An aspartate sits on a strand of our target, a transcriptional repressor from Cyanobacteriota, with a histidine and a tyrosine on the strand alongside. Our binder, a nanobody, reaches this patch with its CDR3 loop. The structures and binding outcomes we will see are all computed, with no affinity measurements behind them.

The target sequence: MGKPTRSQQQVLALLDRLNRPVSAREIYDHLSRESRIGMATVYRALDALRREGTIKVGVRANGEAAYSPLPLDRHYLHCLHCGCDIPLAACPLGHNLQPLDPAIPFTVYYHTLEFFGVCGDCQGVAS

The starting nanobody: QVQLVESGGGLVQAGASLRLSCAASGSLVSFSTNAMGWYRQAPGKQRELVAAISSKSRLTNYADSVKGRFTISRDRAKNMVYLQMNSLKPEDTAVYYCNFLYREDGELEESWGQGTQVTVSS

Modelled complex:
Amino acid sequence: MGKPTRSQQQVLALLDRLNRPVSAREIYDHLSRESRIGMATVYRALDALRREGTIKVGVRANGEAAYSPLPLDRHYLHCLHCGCDIPLAACPLGHNLQPLDPAIPFTVYYHTLEFFGVCGDCQGVAS
Amino acid sequence: QVQLVESGGGLVQAGASLRLSCAASGSLVSFSTNAMGWYRQAPGKQRELVAAISSKSRLTNYADSVKGRFTISRDRAKNMVYLQMNSLKPEDTAVYYCNFLYREDGELEESWGQGTQVTVSS
Repeated sequence: MGKPTRSQQQVLALLDRLNRPVSAREIYDHLSRESRIGMATVYRALDALRREGTIKVGVRANGEAAYSPLPLDRHYLHCLHCGCDIPLAACPLGHNLQPLDPAIPFTVYYHTLEFFGVCGDCQGVAS
Repeated sequence: QVQLVESGGGLVQAGASLRLSCAASGSLVSFSTNAMGWYRQAPGKQRELVAAISSKSRLTNYADSVKGRFTISRDRAKNMVYLQMNSLKPEDTAVYYCNFLYREDGELEESWGQGTQVTVSS
């Protein structure tokens, strides 16, 4: 396990404070008010955090990359009839252990699970 | 975008009740496939789901630790979600965050409120 650099700590702390997806430019604009950090250092910190599974990278409609803290493992139900989603309260796998075949040389940082089906309302369970 | 404002937190004694409210506003609030919910985070612990309610208000989900004590409800006309917390225990002490879950271009997105403190003394 690698220890985060000062720049990585600054970026992660900012992402936690903002609590929304933000661009690298926004991250730089915030951090450069507080410290002497360059744009290249921001990009390197973001890349390191992404490679470590610590942040999520998305793409906005305008094509711009947006960064956010990675929430813990996420588990959702999706109804194919009405399109609704609902999060699950607990991991359906029910454990802290990685569910991979131990012969596979792979380290899991996080997972997401989506279950696709039909909700009770769409089945007519509630009359 | 979505803005979420929580209210109703406070300090209460064990066995008491509180009702949390969350007001949602912004361009995504009328999105018919959204879900809203409450998460909580105690110091030094990870944020955990407490309760969620779908856009249709009939699909709810609760953490085992709160089932039978907490009830989530929604007023779609007012874009409000509520958490009725009964029989409060000291282990319910946490910052409670309102959450808005929506799907955009096939990807799930979340928005969070600033949080409201709930403290339950023994």

Numbering runs sequentially along each chain. Mutated residues are always the binder's, and the residues they touch are the target's. Each trial builds on the best design so far, which we call the parent sequence.

## Trial 1: T33S

We begin in CDR1, where Thr33 rests against the target's Gly83. With T33S, the binder should bind about as avidly as the parent sequence, which we keep. Serine only grazes Gly83, so the missing methyl group probably contributes little.

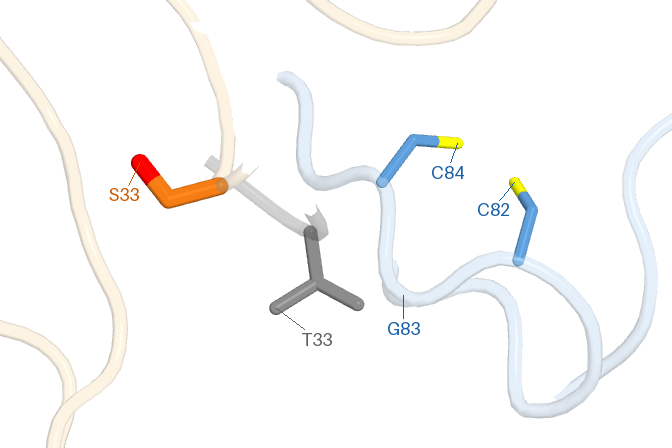
T33S near Cys82, Gly83 and Cys84, with the old side chain gray, the new one orange and target residues blue. Only one of the repeated predictions is pictured each time, with dashes for its possible hydrogen bonds; a bond that most other predictions lack is treated as absent in the text.

## Trial 2: A52L

A52L enlarges a CDR2 alanine that packs against Ile86 and Pro87. Per the model, binding moves downward, and we drop the mutation. No reliable pose emerges; perhaps this spot is too tight for leucine.

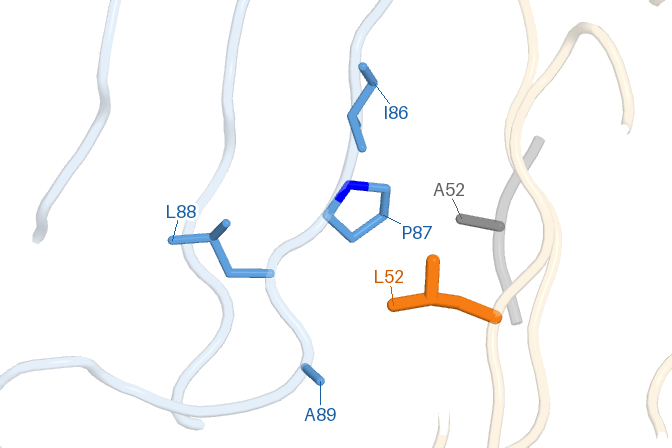
A52L beside Ile86, Pro87 and Ala89.

## Trial 3: T60F

T60F replaces a CDR2 threonine that just brushes Ile86. The predicted interface is plausibly more stable, and T60F joins the parent sequence. Yet phenylalanine also only brushes Ile86, and the binder's Asn61 stops packing there, so the contacts don't explain the gain.

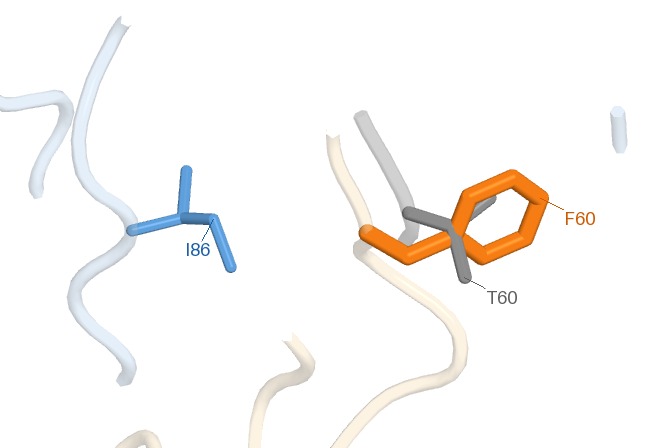
T60F with Ile86.

## Trial 4: I53W/D105W/E110A

Ile53 in CDR2 grazes Ile86. In CDR3, Asp105 lies against Ala61, while Glu110 forms a salt bridge with Arg74 and a hydrogen bond with Tyr76. With I53W/D105W/E110A, the binder should bind far less avidly, so we discard it. Without a trustworthy pose, we cannot separate added bulk from lost polar contacts.

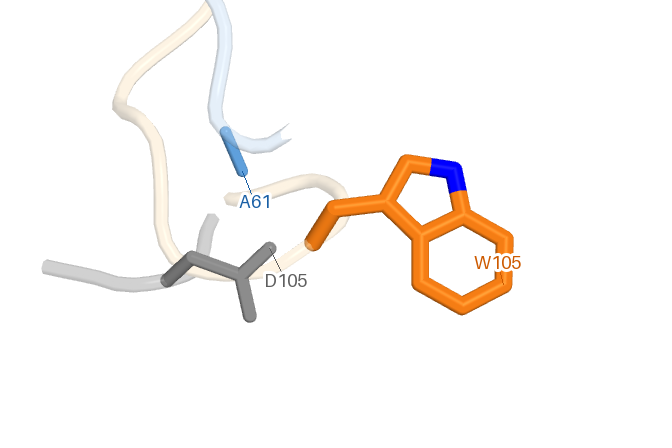
D105W near Ala61, overlaid on the earlier pose.

## Trial 5: I53F/N61A/E110L

I53F/N61A/E110L revisits Ile53 and Glu110, and replaces CDR2's Asn61, which hydrogen-bonds to the backbone of Pro87. Modelled binding moves sharply downward, no pose is convincing, and the parent sequence stands. Alanine cannot supply that side-chain bond, which is one possible cause.

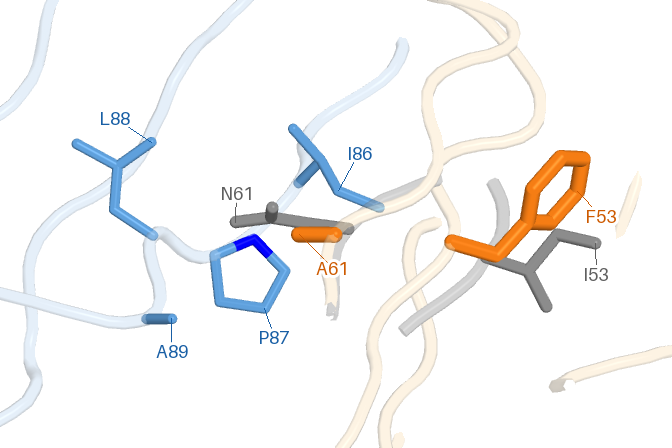
N61A and I53F near Ile86 and Pro87, overlaid on the earlier pose.

## Trial 6: T33P

T33P alters the threonine that now packs on both Gly83 and Cys84. The modelled interface is plausibly less stable, with no dependable pose, and we keep threonine. Since serine is tolerated, proline's constrained backbone may distort CDR1.

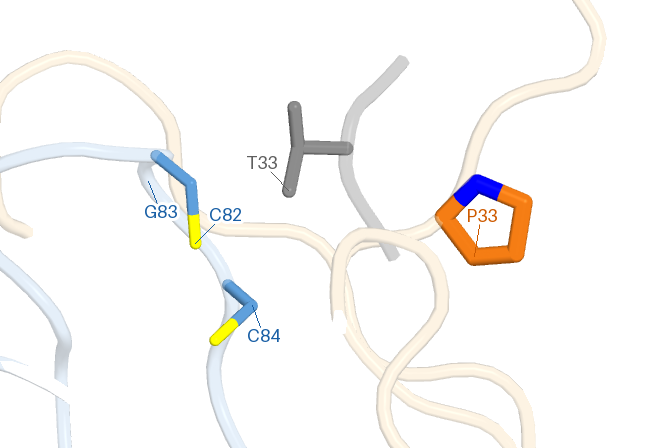
T33P near Gly83 and Cys84, overlaid on the earlier pose.

## Trial 7: I53Y/R58G/L108I

Besides Ile53, I53Y/R58G/L108I changes CDR2's Arg58, whose backbone hydrogen-bonds to Asp121, and CDR3's Leu108, which packs on Tyr76 and Asp85. This binder should bind far less avidly, and we reject it. Its placement is uncertain. Every aromatic at position 53 has accompanied a steep fall, suggesting crowding, though none is tested alone.

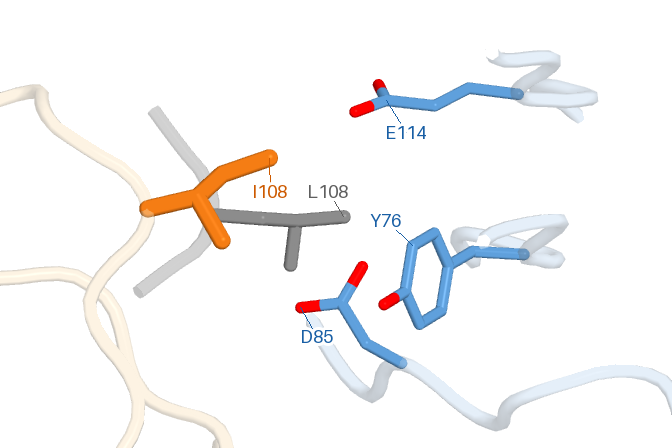
L108I near Tyr76 and Asp85, overlaid on the earlier pose.

## Trial 8: N61W/R103F/E110L

N61W/R103F/E110L changes Asn61, Glu110 and CDR3's Arg103. That arginine packs against and hydrogen-bonds to His78, and forms salt bridges with Asp85 and Glu114. Per the model, binding drops steeply, and we carry nothing forward. There is no credible pose, but phenylalanine seems a poor partner for those acidic groups.

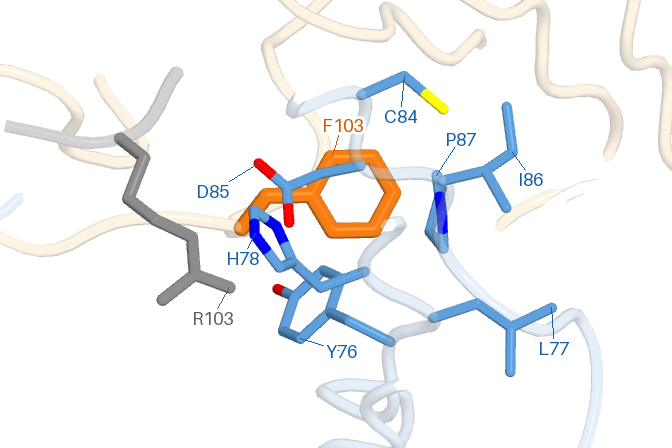
R103F near His78 and Asp85, overlaid on the earlier pose.

## Trial 9: A52W/L101F/L108Y

A52W/L101F/L108Y puts aromatics in place of Ala52, against Ile86 and Pro87, and CDR3's Leu101 and Leu108, both against Tyr76 and Asp85. The predicted interface is plausibly far less stable, so we set it aside. The model cannot place it reliably. Since leucine at 52 already hurts, tryptophan there is a reasonable suspect.

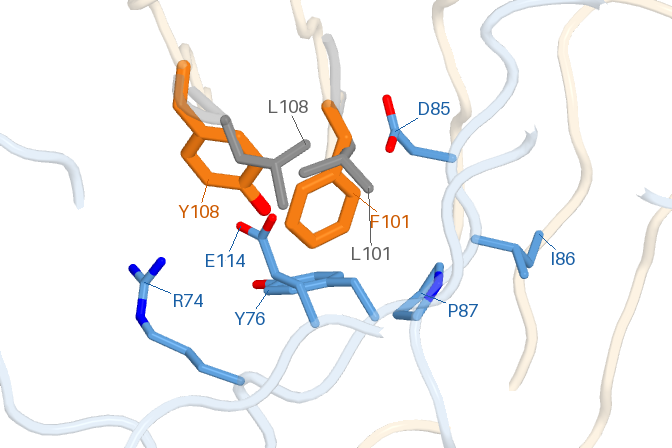
L108Y and L101F near Tyr76 and Asp85, overlaid on the earlier pose.

## Trial 10: S54T/R103K/E110R

S54T/R103K/E110R alters CDR2's Ser54, which lies against Cys84, and the salt-bridging Arg103 and Glu110. The binder should bind much less avidly than the parent sequence, which stays. With no firm pose, we can only speculate: lysine may not reproduce arginine's bonding, or the new Arg110 may repel the target's Arg74.

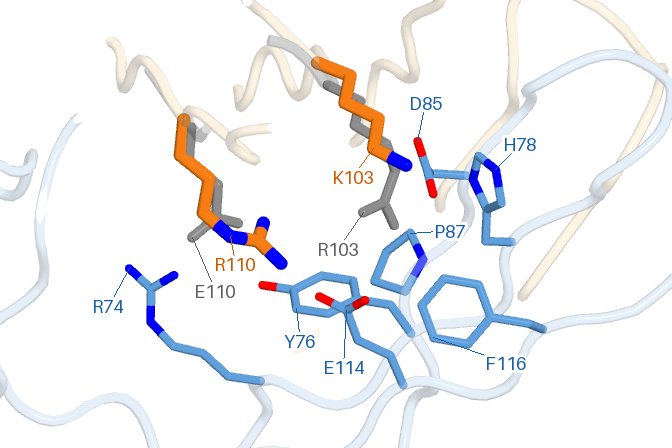
R103K and E110R near Arg74, His78 and Asp85, overlaid on the earlier pose.

## Trial 11: S57K

S57K lengthens a CDR2 serine resting on Asp121. Modelled binding moves neither up nor down, and we retain serine. Lysine only skims Asp121, forming no salt bridge. Elsewhere, the binder's Lys56, Arg58 and Glu110 gain packing while its Gln46 leaves Leu72, changes that may cancel.

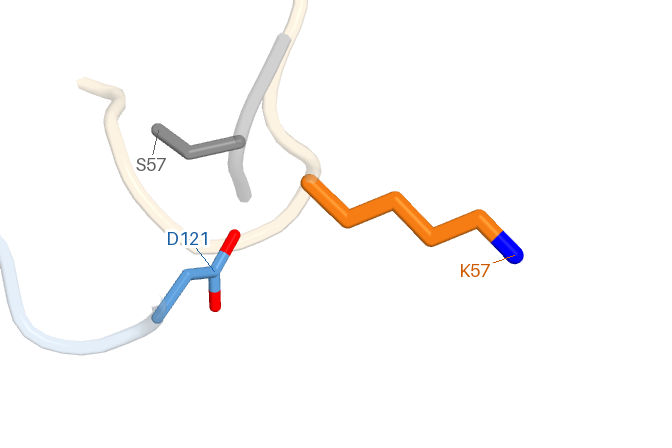
S57K near Asp121, with the old binder overlaid on the new pose.

## Trial 12: A35R/L59M/E110I

CDR1's Ala35 grazes Asp85 and Ile86, CDR2's Leu59 packs on Ile86, and Glu110 pairs with Arg74. After A35R/L59M/E110I, the computed interface is plausibly much less stable, and we discard the set. No clear pose results. Arginine may be too long for position 35, but nothing isolates it.

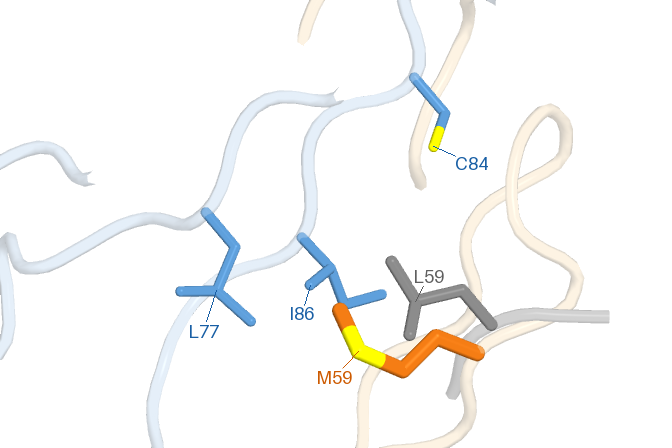
L59M near Cys84 and Ile86, overlaid on the earlier pose.

## Trial 13: K56M/L59M/L108Y

K56M/L59M/L108Y replaces CDR2's Lys56, in light contact with Cys82, and the leucines against Ile86 and Tyr76. This binder should bind far less avidly, so the parent sequence holds. The pose is unresolved; L59M and L108Y both recur from unfavorable sets, and either could contribute.

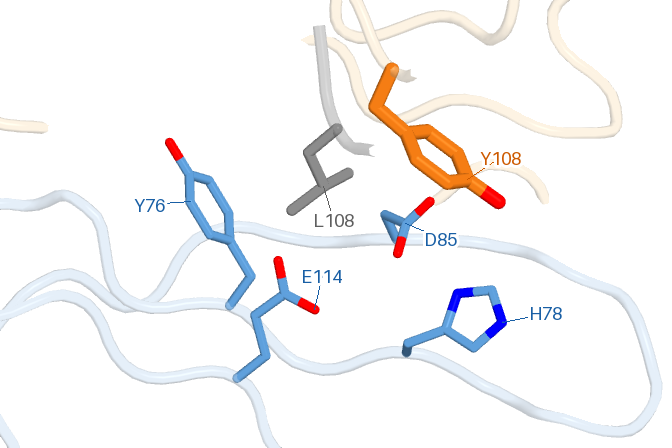
L108Y near Tyr76, His78 and Asp85, overlaid on the earlier pose.

## Trial 14: T33F/N61H/L108H

T33F/N61H/L108H introduces rings at Thr33, against Gly83 and Cys84; Asn61, bonded to Pro87; and Leu108, against Tyr76 and Asp85. Per the model, binding falls a long way, and we keep none of them. Lacking a reliable pose, we can only suspect that rings fit these close contacts poorly.

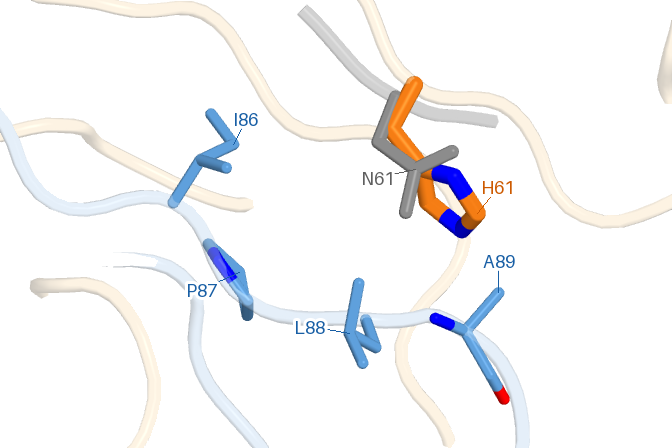
N61H near Ile86 and Pro87, overlaid on the earlier pose.

## Trial 15: L59W/L108M/E110M

L59W/L108M/E110M changes Leu59, against Ile86; Leu108, against Tyr76 and Asp85; and Glu110, bonded to Arg74 and Tyr76. The predicted interface is plausibly far more stable, and all three join the parent sequence.

The pose shifts. Trp59 and Met108 keep their predecessors' partners, while Met110 packs on Arg20, so the old salt bridge appears dispensable. The binder's Gln46 gains packing and a backbone hydrogen bond at Pro71, and its Lys56 reaches Asp121, while its Thr33, Ala52 and Ser57 lose some packing. Tryptophan's broad face and methionine's flexibility may suit this seating, but no single mutation can take the credit.

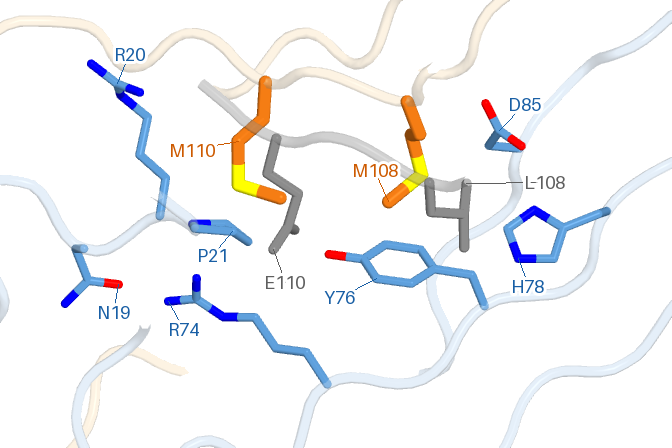
L108M and E110M near Arg20, Arg74, Tyr76 and Asp85.

## Trial 16: R58E/N61L/E107G

Arg58 now packs on Asp121 and Gly124, and Asn61 still bonds to Pro87. CDR3's Glu107 lies against Arg60 and Ala61, hydrogen-bonding to the latter's backbone. With R58E/N61L/E107G, the binder should bind far less avidly, and we reject it. No pose is dependable; repulsion from Asp121 and lost hydrogen bonds are both candidates.

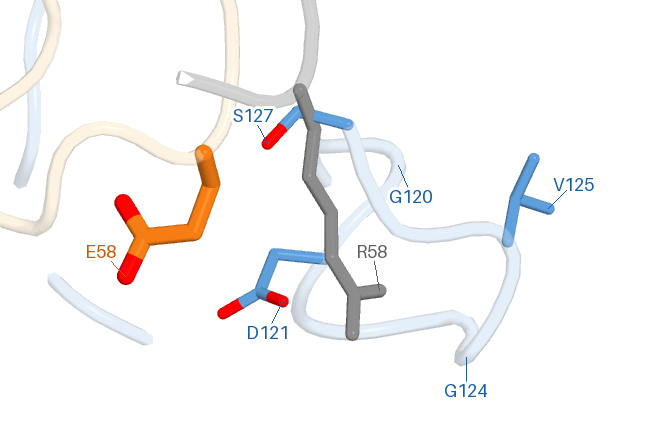
R58E near Gly120, Asp121 and Gly124.

## Trial 17: A35T

A35T modifies the alanine now grazing Asp85 and Pro87. Per the model, binding moves upward, and we adopt the mutation. Thr35 hydrogen-bonds to the backbone of Asp85, suggesting that a short polar side chain suits this strand. In the framework, the binder's Trp112 gains a hydrogen bond to Leu18's backbone, while Gln46 loses its bond to Pro71.

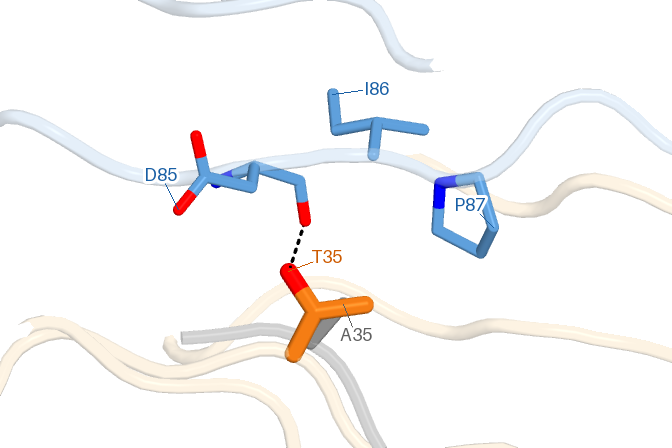
A35T beside Asp85, Ile86 and Pro87.

## Trial 18: S57K

S57K returns, with Ser57 now making no steady target contact. The modelled interface is plausibly as stable as before, so serine stays. Lysine finds no steady partner either, which likely explains the indifference, although the binder's Leu101 loses its packing on Asp85.

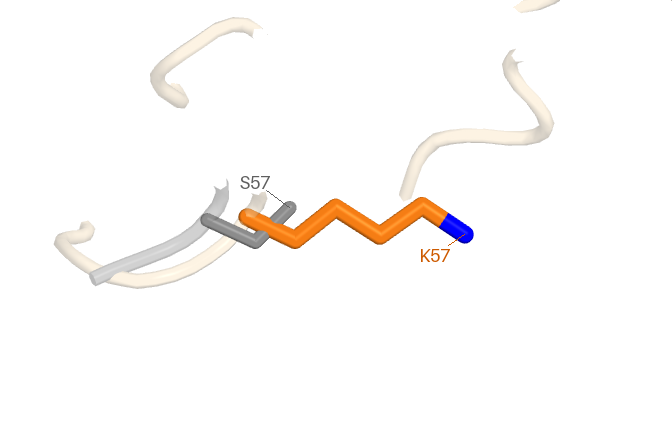
S57K, with no target residue close enough to be drawn.

## What this target wants

Our best design carries A35T/L59W/T60F/L108M/E110M. It is predicted to bind far better than the start, with moderate confidence in its interface.

Its sequence: QVQLVESGGGLVQAGASLRLSCAASGSLVSFSTNTMGWYRQAPGKQRELVAAISSKSRWFNYADSVKGRFTISRDRAKNMVYLQMNSLKPEDTAVYYCNFLYREDGEMEMSWGQGTQVTVSS

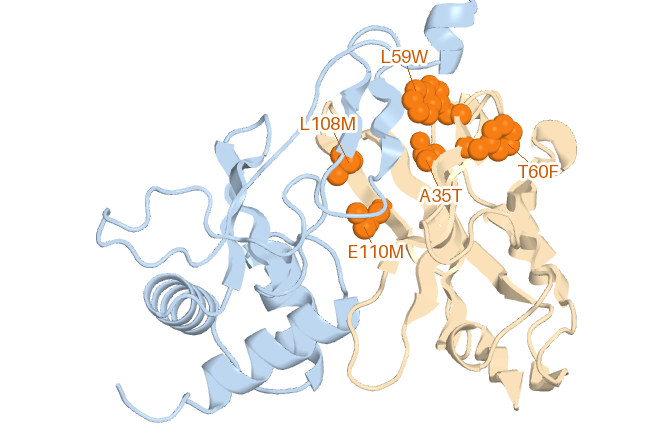
The final complex, with the target pale blue, the binder pale orange and the mutated side chains as orange spheres.

The predictions favor a binder that grips the strand from Asp85 to Pro87. Its Thr35 and Asn61 supply short polar side chains for the target's backbone, while its Arg103 pairs with Asp85 and hydrogen-bonds to His78. Around them comes hydrophobic packing: the binder's Leu101 and Met108 on Tyr76 and Asp85, Trp59 on Ile86, a small Ala52 on Pro87, and Met110 on Arg20. Phe60 helps for reasons the contacts leave open.

At the edges, the binder's Ser54, Lys56 and Arg58 meet Asp121, its Glu107 and Glu109 engage Arg60, and its Trp112 bonds to the backbone of Leu18 and Asn19. Position 57 takes serine or lysine equally well.

The predictions most directly disfavor proline at 33 and extra bulk at 52. They also caution against aromatics at 53, rings at 108, and replacing Asn61 or Arg103, though that evidence comes only from combined mutations. Positions 59, 108 and 110 each appear in sharply unfavorable sets and in our largest predicted gain, so the choice of side chain, and its company, seems to matter.